Designing a nanobody against an RlpA-like barrel domain

How does a binder grip a surface made mostly of loops? This site, on a bacterial RlpA-like double-psi beta-barrel domain-containing protein, mixes asparagines, arginines and exposed backbone with tyrosine and proline rings. A nanobody has to cover the nonpolar patches while compensating the polar groups for the water they lose. All structures and binding outcomes here are computed rather than measured, and they may be mistaken.

The target sequence is: MTKSTLVLATAALFLGASATQSQAQSRSGRAAYNLPSRHMTTAARYEPIGSILKVTNPHTGKTITVRVDGRGPYNGNRILDLSTGSFKALYGSLGRGVGPVKYTVIKRGK

The starting nanobody is: EVQLVESGGGLVQAGGSLRLSCVASGITVSSRDMAWYRQPPGNERDWVATISGGKIDYADSVKGRFTVSRDNAKNTLYLQMNSLEPEDTATYYCWDYGKRIWGQGTLVTVSS

Here is the predicted structure of the unmutated complex.
Amino acid sequence: MTKSTLVLATAALFLGASATQSQAQSRSGRAAYNLPSRHMTTAARYEPIGSILKVTNPHTGKTITVRVDGRGPYNGNRILDLSTGSFKALYGSLGRGVGPVKYTVIKRGK
Amino acid sequence: EVQLVESGGGLVQAGGSLRLSCVASGITVSSRDMAWYRQPPGNERDWVATISGGKIDYADSVKGRFTVSRDNAKNTLYLQMNSLEPEDTATYYCWDYGKRIWGQGTLVTVSS
Repeated sequence: MTKSTLVLATAALFLGASATQSQAQSRSGRAAYNLPSRHMTTAARYEPIGSILKVTNPHTGKTITVRVDGRGPYNGNRILDLSTGSFKALYGSLGRGVGPVKYTVIKRGK
Repeated sequence: EVQLVESGGGLVQAGGSLRLSCVASGITVSSRDMAWYRQPPGNERDWVATISGGKIDYADSVKGRFTVSRDNAKNTLYLQMNSLEPEDTATYYCWDYGKRIWGQGTLVTVSS
């Protein structure tokens, strides 16, 4: 019987428990734009007003932070309607019109 | 060709009411995700309300004072604005999420 085996098993259990607490709500879909603004904002399908989202272009890995200041769209596969400033920051220009997006919720509003 | 045409704006005293209309052509209003936005003079355009099916969401600043409705026979989206305040002064725009188009806007001025 060795003392070393008991210590290693205990340490492994603590590390495993810590890893399972970190989760964030995430969503994937498409984003368009409608609001002519430099502010980093979006209308959102699922998230309440005041939510802060970490938004990623899954093709490039480019990531921005936006505040939800409107609601919609509710049909189709679009989950965000970004300000023009946010859309340009995420995709480089407005020319794409609609692009792939994913996000995590940093802070839920309301 | 799809068009949205807002009307019904004007000058009103604080505490008054107005009803704005957004007449659509080329789309059927009842089947669309649509929104009202407003742009106060010298400011950026702000979200007011969104309607989709039976669900309506309002900005906090207008809840309890503004009501969105549709008249399918007239293919028209309405914004009923009650208890108007000077801060409601803006050009009001209708937006269709599907076609991604704006109307030309209608000006509402609320005097103190």

Residues are numbered sequentially along each chain, without an antibody numbering scheme. In the starting model, the binder's first two recognition loops, CDR1 and CDR2, meet the target loop running from Arg71 to Asn75. CDR3 also touches this loop and reaches target Asn34, Arg78 and Asp81, while framework residues add further contacts. Each design is made from the current lead, the best so far, and compared with it.

What happens with isoleucine in place of Val29 in CDR1 and leucine in place of Trp95 in CDR3?

Prediction: The design scores above the start and becomes the current lead, keeping both changes. Position 29 has no stable target contact with either residue, and Leu95 rests against target Asn34 as tryptophan did. Binder Tyr37 loses its hydrogen bond to Asn34, but the backbone of binder Ser31 gains one to target Asn75, and binder Asp33 meets target Pro73. The binder may be settling differently, although this design cannot separate the two changes.

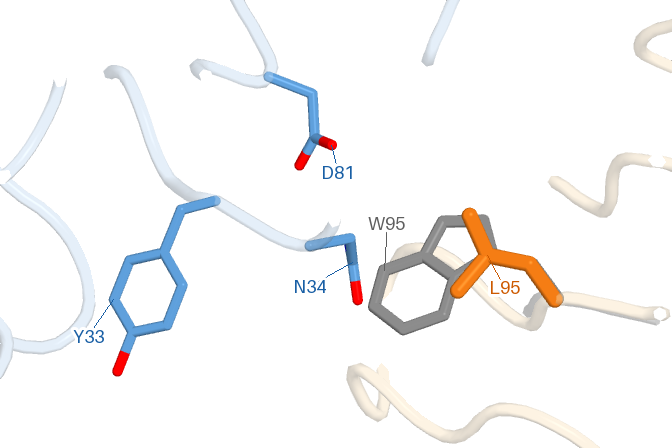
Leucine in place of Trp95 near target Tyr33, Asn34 and Asp81, with the old side chain gray, the new one orange and target residues blue. These views use one predicted model apiece and draw its polar contacts as dashes; the text counts only contacts that most of the models share.

What does arginine in place of Lys99 do in CDR3?

Prediction: The modelled interface deteriorates sharply, so lysine stays. Both side chains are positive, and neither holds a contact with the target. The backbone hydrogen bond from binder Ser31 to target Asn75 disappears, but the contacts do not explain why such a conservative change costs so much.

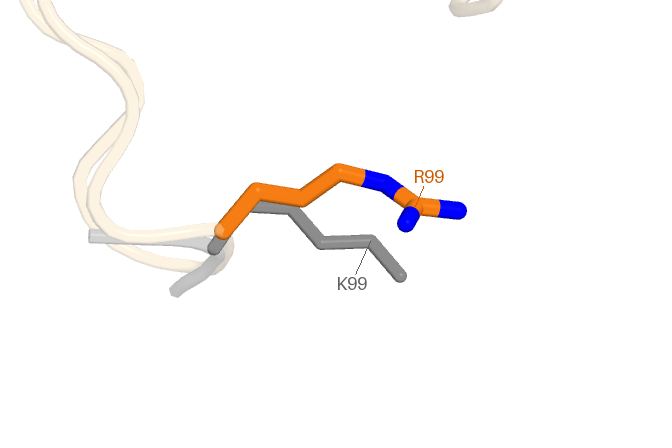
Arginine in place of Lys99, with no target residue close enough to be drawn.

How does the binder fare with lysine in place of Thr50 in CDR2?

Prediction: It scores far below the current lead, which keeps threonine. Thr50 hydrogen-bonds to the backbone of target Arg71 and nestles against Arg71 and Tyr74. With lysine, the binder cannot be placed reliably, so its new contacts are unknown. A long, positive side chain plausibly fits badly in a snug spot beside an arginine.

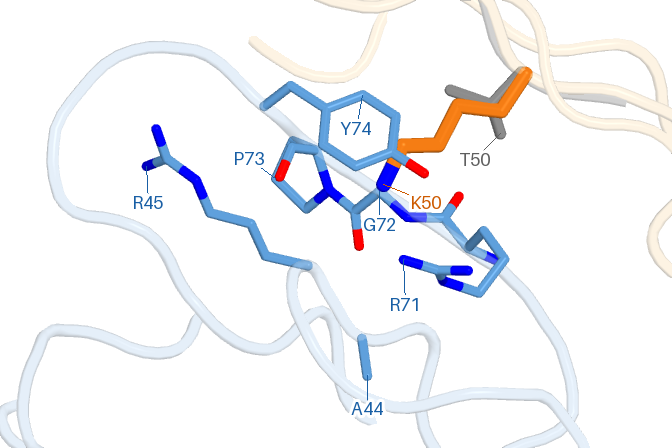
Lysine in place of Thr50, laid onto the earlier design's pose, near target Arg71, Gly72, Pro73 and Tyr74.

What if CDR3 has histidine in place of Leu95 and serine in place of Asp96?

Prediction: The design is predicted to bind much more weakly, and neither change is kept. His95 stays against target Asn34 and adds a hydrogen bond to it, while position 96 loses its glancing contact there. Hydrogen bonds from binder Ser31 to target Asn75 and from binder Trp102 to the Asn34 backbone are lost. The new bond may come at the expense of existing ones, but either change could be responsible.

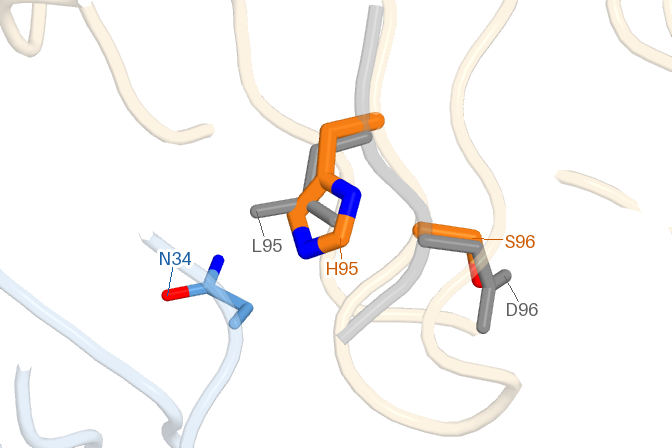
Histidine in place of Leu95 and serine in place of Asp96, beside target Asn34.

What follows from glutamate in place of Gly98 in CDR3?

Prediction: The modelled interface improves greatly, making this the current lead. Gly98 only grazes target Arg78, whereas Glu98 hydrogen-bonds to it through its backbone. Binder Tyr97 also regains contact with target Gly72, though binder Arg100 loses its bond to the backbone of target Gly97. No salt bridge appears. Replacing a flexible glycine may steady the loop, and a negative charge may suit the arginine's neighbourhood.

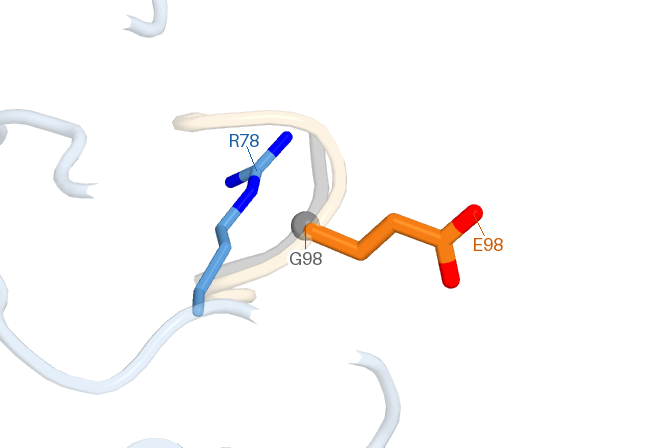
Glutamate in place of Gly98, beside target Arg78.

What happens now with tryptophan in place of Leu95, restoring the starting residue?

Prediction: This design scores far below the current lead, and leucine remains. Tryptophan still lies against target Asn34, and some contacts return, including binder Tyr37's hydrogen bond to it. However, binder Ser31, Asp33 and Lys55 lose contacts with target Asn75, Pro73 and Tyr74, respectively. With position 95 isolated, the likely lesson is that a bulky ring here disturbs the fit elsewhere.

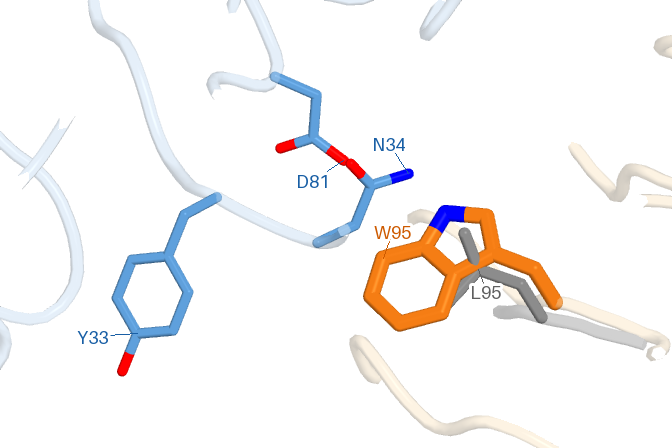
Tryptophan in place of Leu95, near target Tyr33, Asn34 and Asp81.

How does threonine in place of Asp33 in CDR1 affect the interface?

Prediction: The modelled interface deteriorates, so aspartate is retained. Asp33 lies along target Pro73, Tyr74 and Asn75 and hydrogen-bonds to the backbone of the latter two. Threonine keeps the Tyr74 backbone bond and bonds to Asn75, but loses the Asn75 backbone bond and fits closely only against Pro73. Aspartate seems to match this stretch of loop more fully.

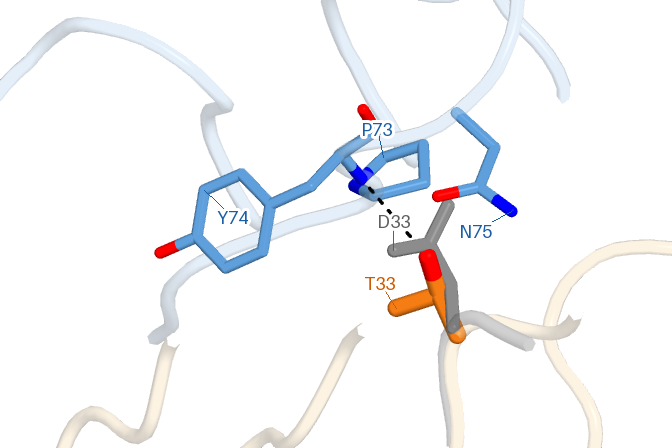
Threonine in place of Asp33, with target Pro73, Tyr74 and Asn75.

What comes of glycine in place of Ser52 in CDR2?

Prediction: The design is predicted to bind more tightly and becomes the current lead. Serine touches target Tyr74 and hydrogen-bonds to target Asn75, while glycine merely brushes Tyr74. Binder Asp33, however, gains a hydrogen bond to Asn75. Removing a side chain may give that asparagine room to engage a different partner.

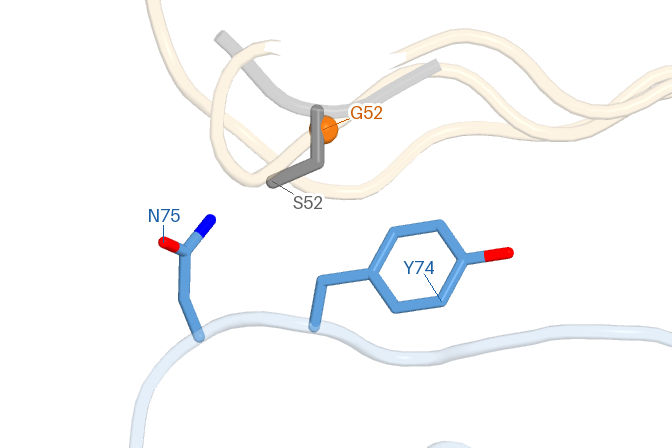
Glycine in place of Ser52, beside target Tyr74 and Asn75.

What does glutamate in place of Asp57 do in CDR2?

Prediction: It scores about level with the current lead and is not adopted. Both acids lean on target Arg71 and hydrogen-bond to target Tyr74, and the longer glutamate also forms a salt bridge with Arg71. The cost of ordering and dehydrating the charged groups may cancel that attraction.

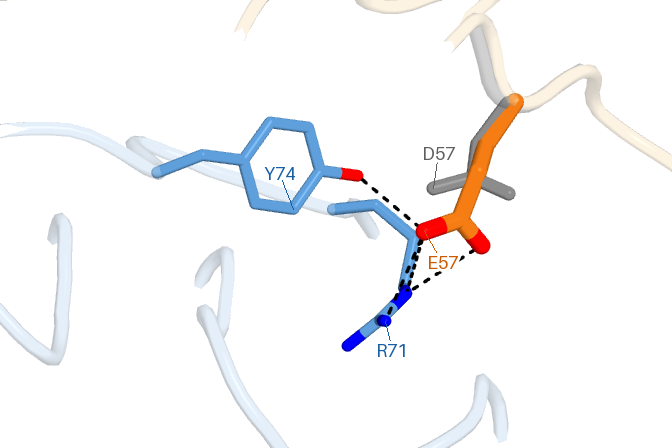
Glutamate in place of Asp57, with target Arg71 and Tyr74.

And what about tryptophan in place of Asp57?

Prediction: Binding is predicted to be weaker, so Asp57 stays. Tryptophan preserves the contact with target Arg71 and the hydrogen bond to target Tyr74, and also presses against that tyrosine. Binder Lys55 withdraws from both residues, and binder Tyr97 loses touch with target Gly72. The ring may displace its neighbours, and losing an acid beside Arg71 may also matter.

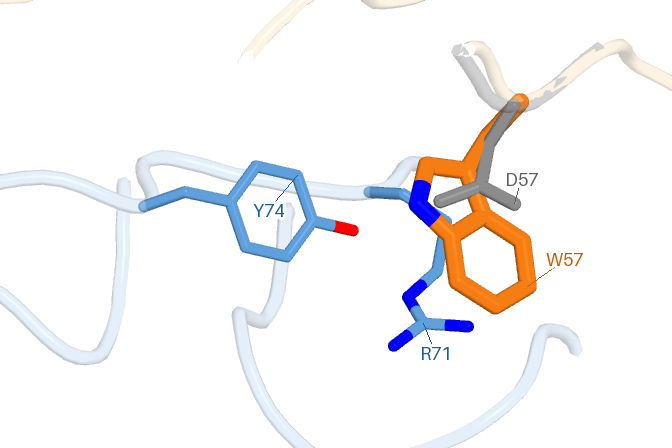
Tryptophan in place of Asp57, with target Arg71 and Tyr74.

How does CDR1 respond to tyrosine in place of Ser31?

Prediction: The modelled interface is essentially unchanged in quality, and serine stays. Either residue hydrogen-bonds to target Asn75 through its own backbone, which probably explains why the side chain matters little.

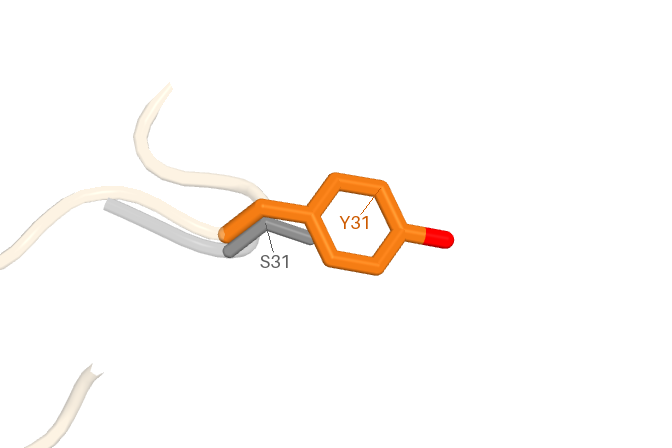
Tyrosine in place of Ser31, with no target residue close enough to be drawn.

What is the effect of phenylalanine in place of Tyr97 in CDR3?

Prediction: The design roughly ties with the current lead, which stands. Removing the hydroxyl removes a hydrogen bond to the backbone of target Arg71. The ring still covers target Gly72, Pro73 and Asp81, and its backbone still bonds to target Arg78, so the hydroxyl appears dispensable.

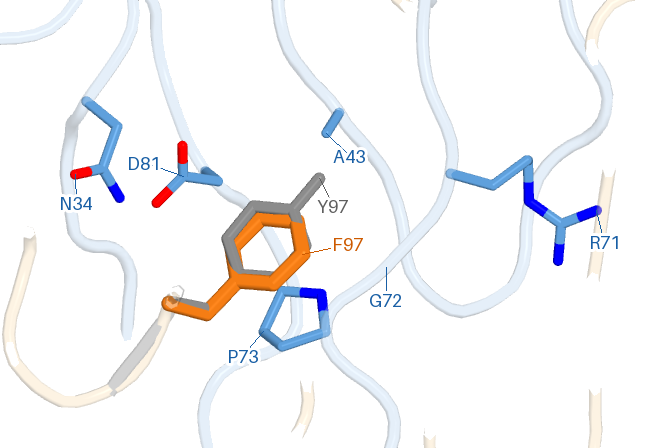
Phenylalanine in place of Tyr97, among target Arg71, Gly72, Pro73 and Asp81.

What if CDR2 carries valine in place of Thr50 and tryptophan in place of Asp57?

Prediction: The pair scores far below the current lead and is dropped. No dependable binding arrangement emerges. Valine resembles threonine in shape but lacks a hydroxyl to bond with the backbone of target Arg71. Since tryptophan alone does less harm, valine probably adds to the damage, although it is not tested by itself.

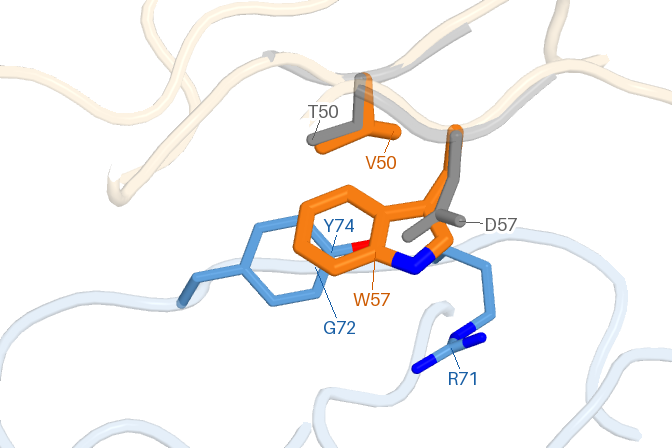
Valine in place of Thr50 and tryptophan in place of Asp57, laid onto the earlier design's pose, near target Arg71, Gly72 and Tyr74.

How does glutamine in place of Arg100 fare in CDR3?

Prediction: Expected binding is about the same, and arginine remains. Arg100 hydrogen-bonds to target Tyr33 and lies against Tyr33, Asn34 and Gly97. Glutamine instead touches target Ala32 and Asn34 and bonds to the backbones of Tyr33 and Gly97. One polar arrangement apparently substitutes for another.

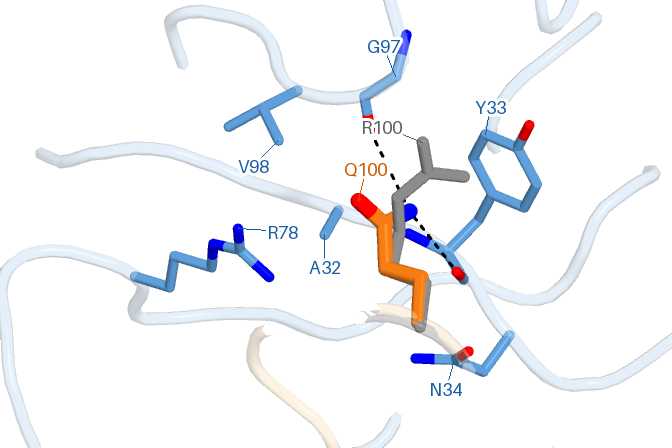
Glutamine in place of Arg100, near target Ala32, Tyr33, Asn34 and Gly97.

What happens with glutamine in place of Ser31 and serine in place of Arg100?

Prediction: The modelled interface holds about even, and neither change is carried forward. Gln31 maintains the backbone bond to target Asn75. Ser100 trades arginine's broader contacts for a hydrogen bond to target Asn34, suggesting that this position needs neither length nor charge.

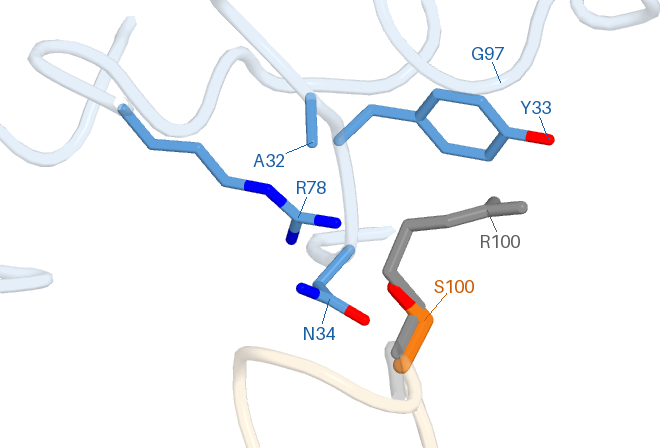
Serine in place of Arg100, near target Ala32, Tyr33, Asn34, Arg78 and Gly97.

What results from lysine in place of Tyr97 and threonine in place of Ile101 in CDR3?

Prediction: This design scores alongside the current lead without replacing it. Lys97 still spans target Gly72, Pro73 and Asp81, adding a salt bridge to Asp81 and hydrogen bonds to target Asn34. It gives up tyrosine's bonds to target Arg71 and Arg78, and position 101 loses a faint contact with Asn34. Arg78 also loses its bond to binder Glu98 but forms a salt bridge with binder Asp33. Gains and losses seem to balance.

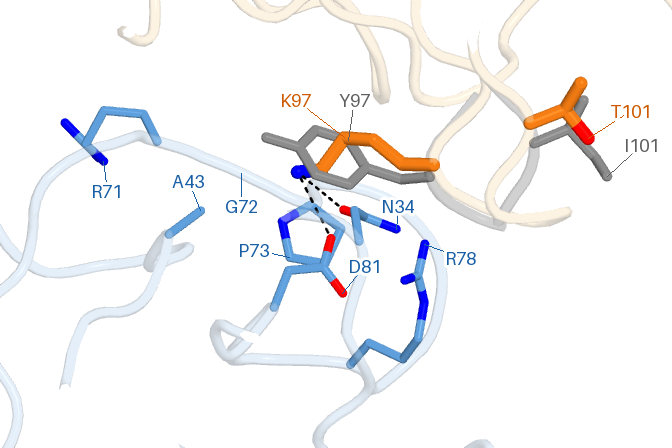
Lysine in place of Tyr97 and threonine in place of Ile101, with target Asn34, Gly72, Pro73, Arg78 and Asp81.

What about isoleucine in place of Gly53 in CDR2, with valine in place of Leu95 in CDR3?

Prediction: The design is predicted to bind more weakly, and both changes are set aside. Gly53 skims target Tyr74 and Asn75, whereas isoleucine makes no lasting contact. Valine scarcely reaches target Asn34, against which leucine sits closely. It may be too short, though the change at position 53 could also be responsible.

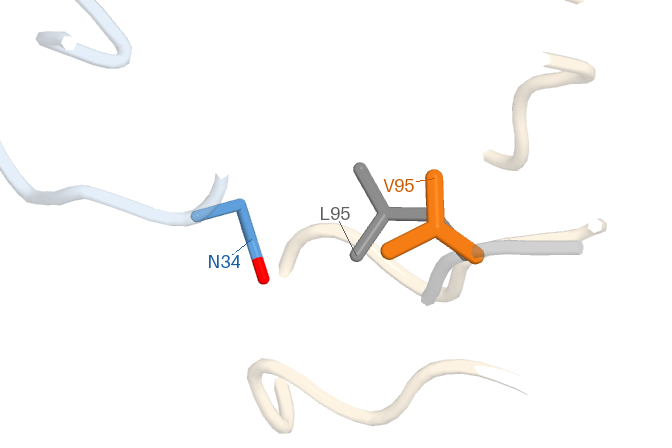
Valine in place of Leu95, beside target Asn34.

The best design overall has isoleucine in place of Val29, glycine in place of Ser52, leucine in place of Trp95 and glutamate in place of Gly98. It scores far above the start, and its interface is modelled with confidence.

Its sequence is: EVQLVESGGGLVQAGGSLRLSCVASGITISSRDMAWYRQPPGNERDWVATIGGGKIDYADSVKGRFTVSRDNAKNTLYLQMNSLEPEDTATYYCLDYEKRIWGQGTLVTVSS

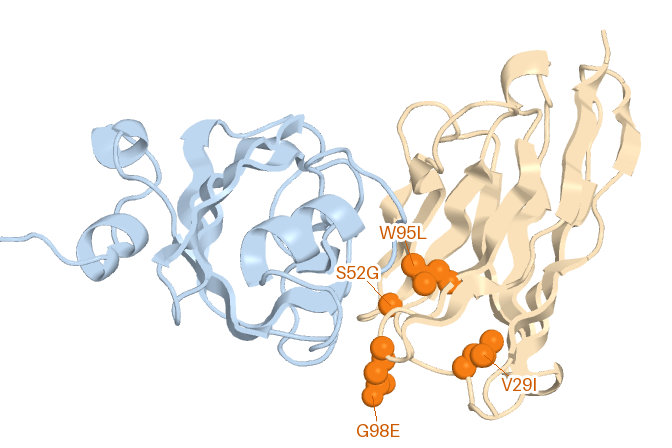
The whole final complex, with the target pale blue, the binder pale orange and side chains that differ from the start as orange spheres.

What, then, does this target want from a binder? Along its Arg71 to Asn75 loop, the predictions favor short polar side chains that reach the backbone, namely binder Asp33 and Thr50, together with glycine at 52 and either acid at 57. In CDR3 they favor a medium-sized, nonpolar leucine at 95 against target Asn34, and glutamate over glycine at 98 beside target Arg78. Binder framework residues Tyr37, Trp47 and Trp102 supply surrounding contacts, though they are never varied.

Binder positions 31 and 100 tolerate the alternatives tried, and 97 appears to accept either a ring or a lysine across target Gly72, Pro73 and Asp81. The predictions argue against lysine and probably valine at 50, threonine at 33, tryptophan at 57 or 95, and, for unclear reasons, arginine at 99. Above all, they favor preserving the fit along the target's loop over simply adding a hydrogen bond or salt bridge.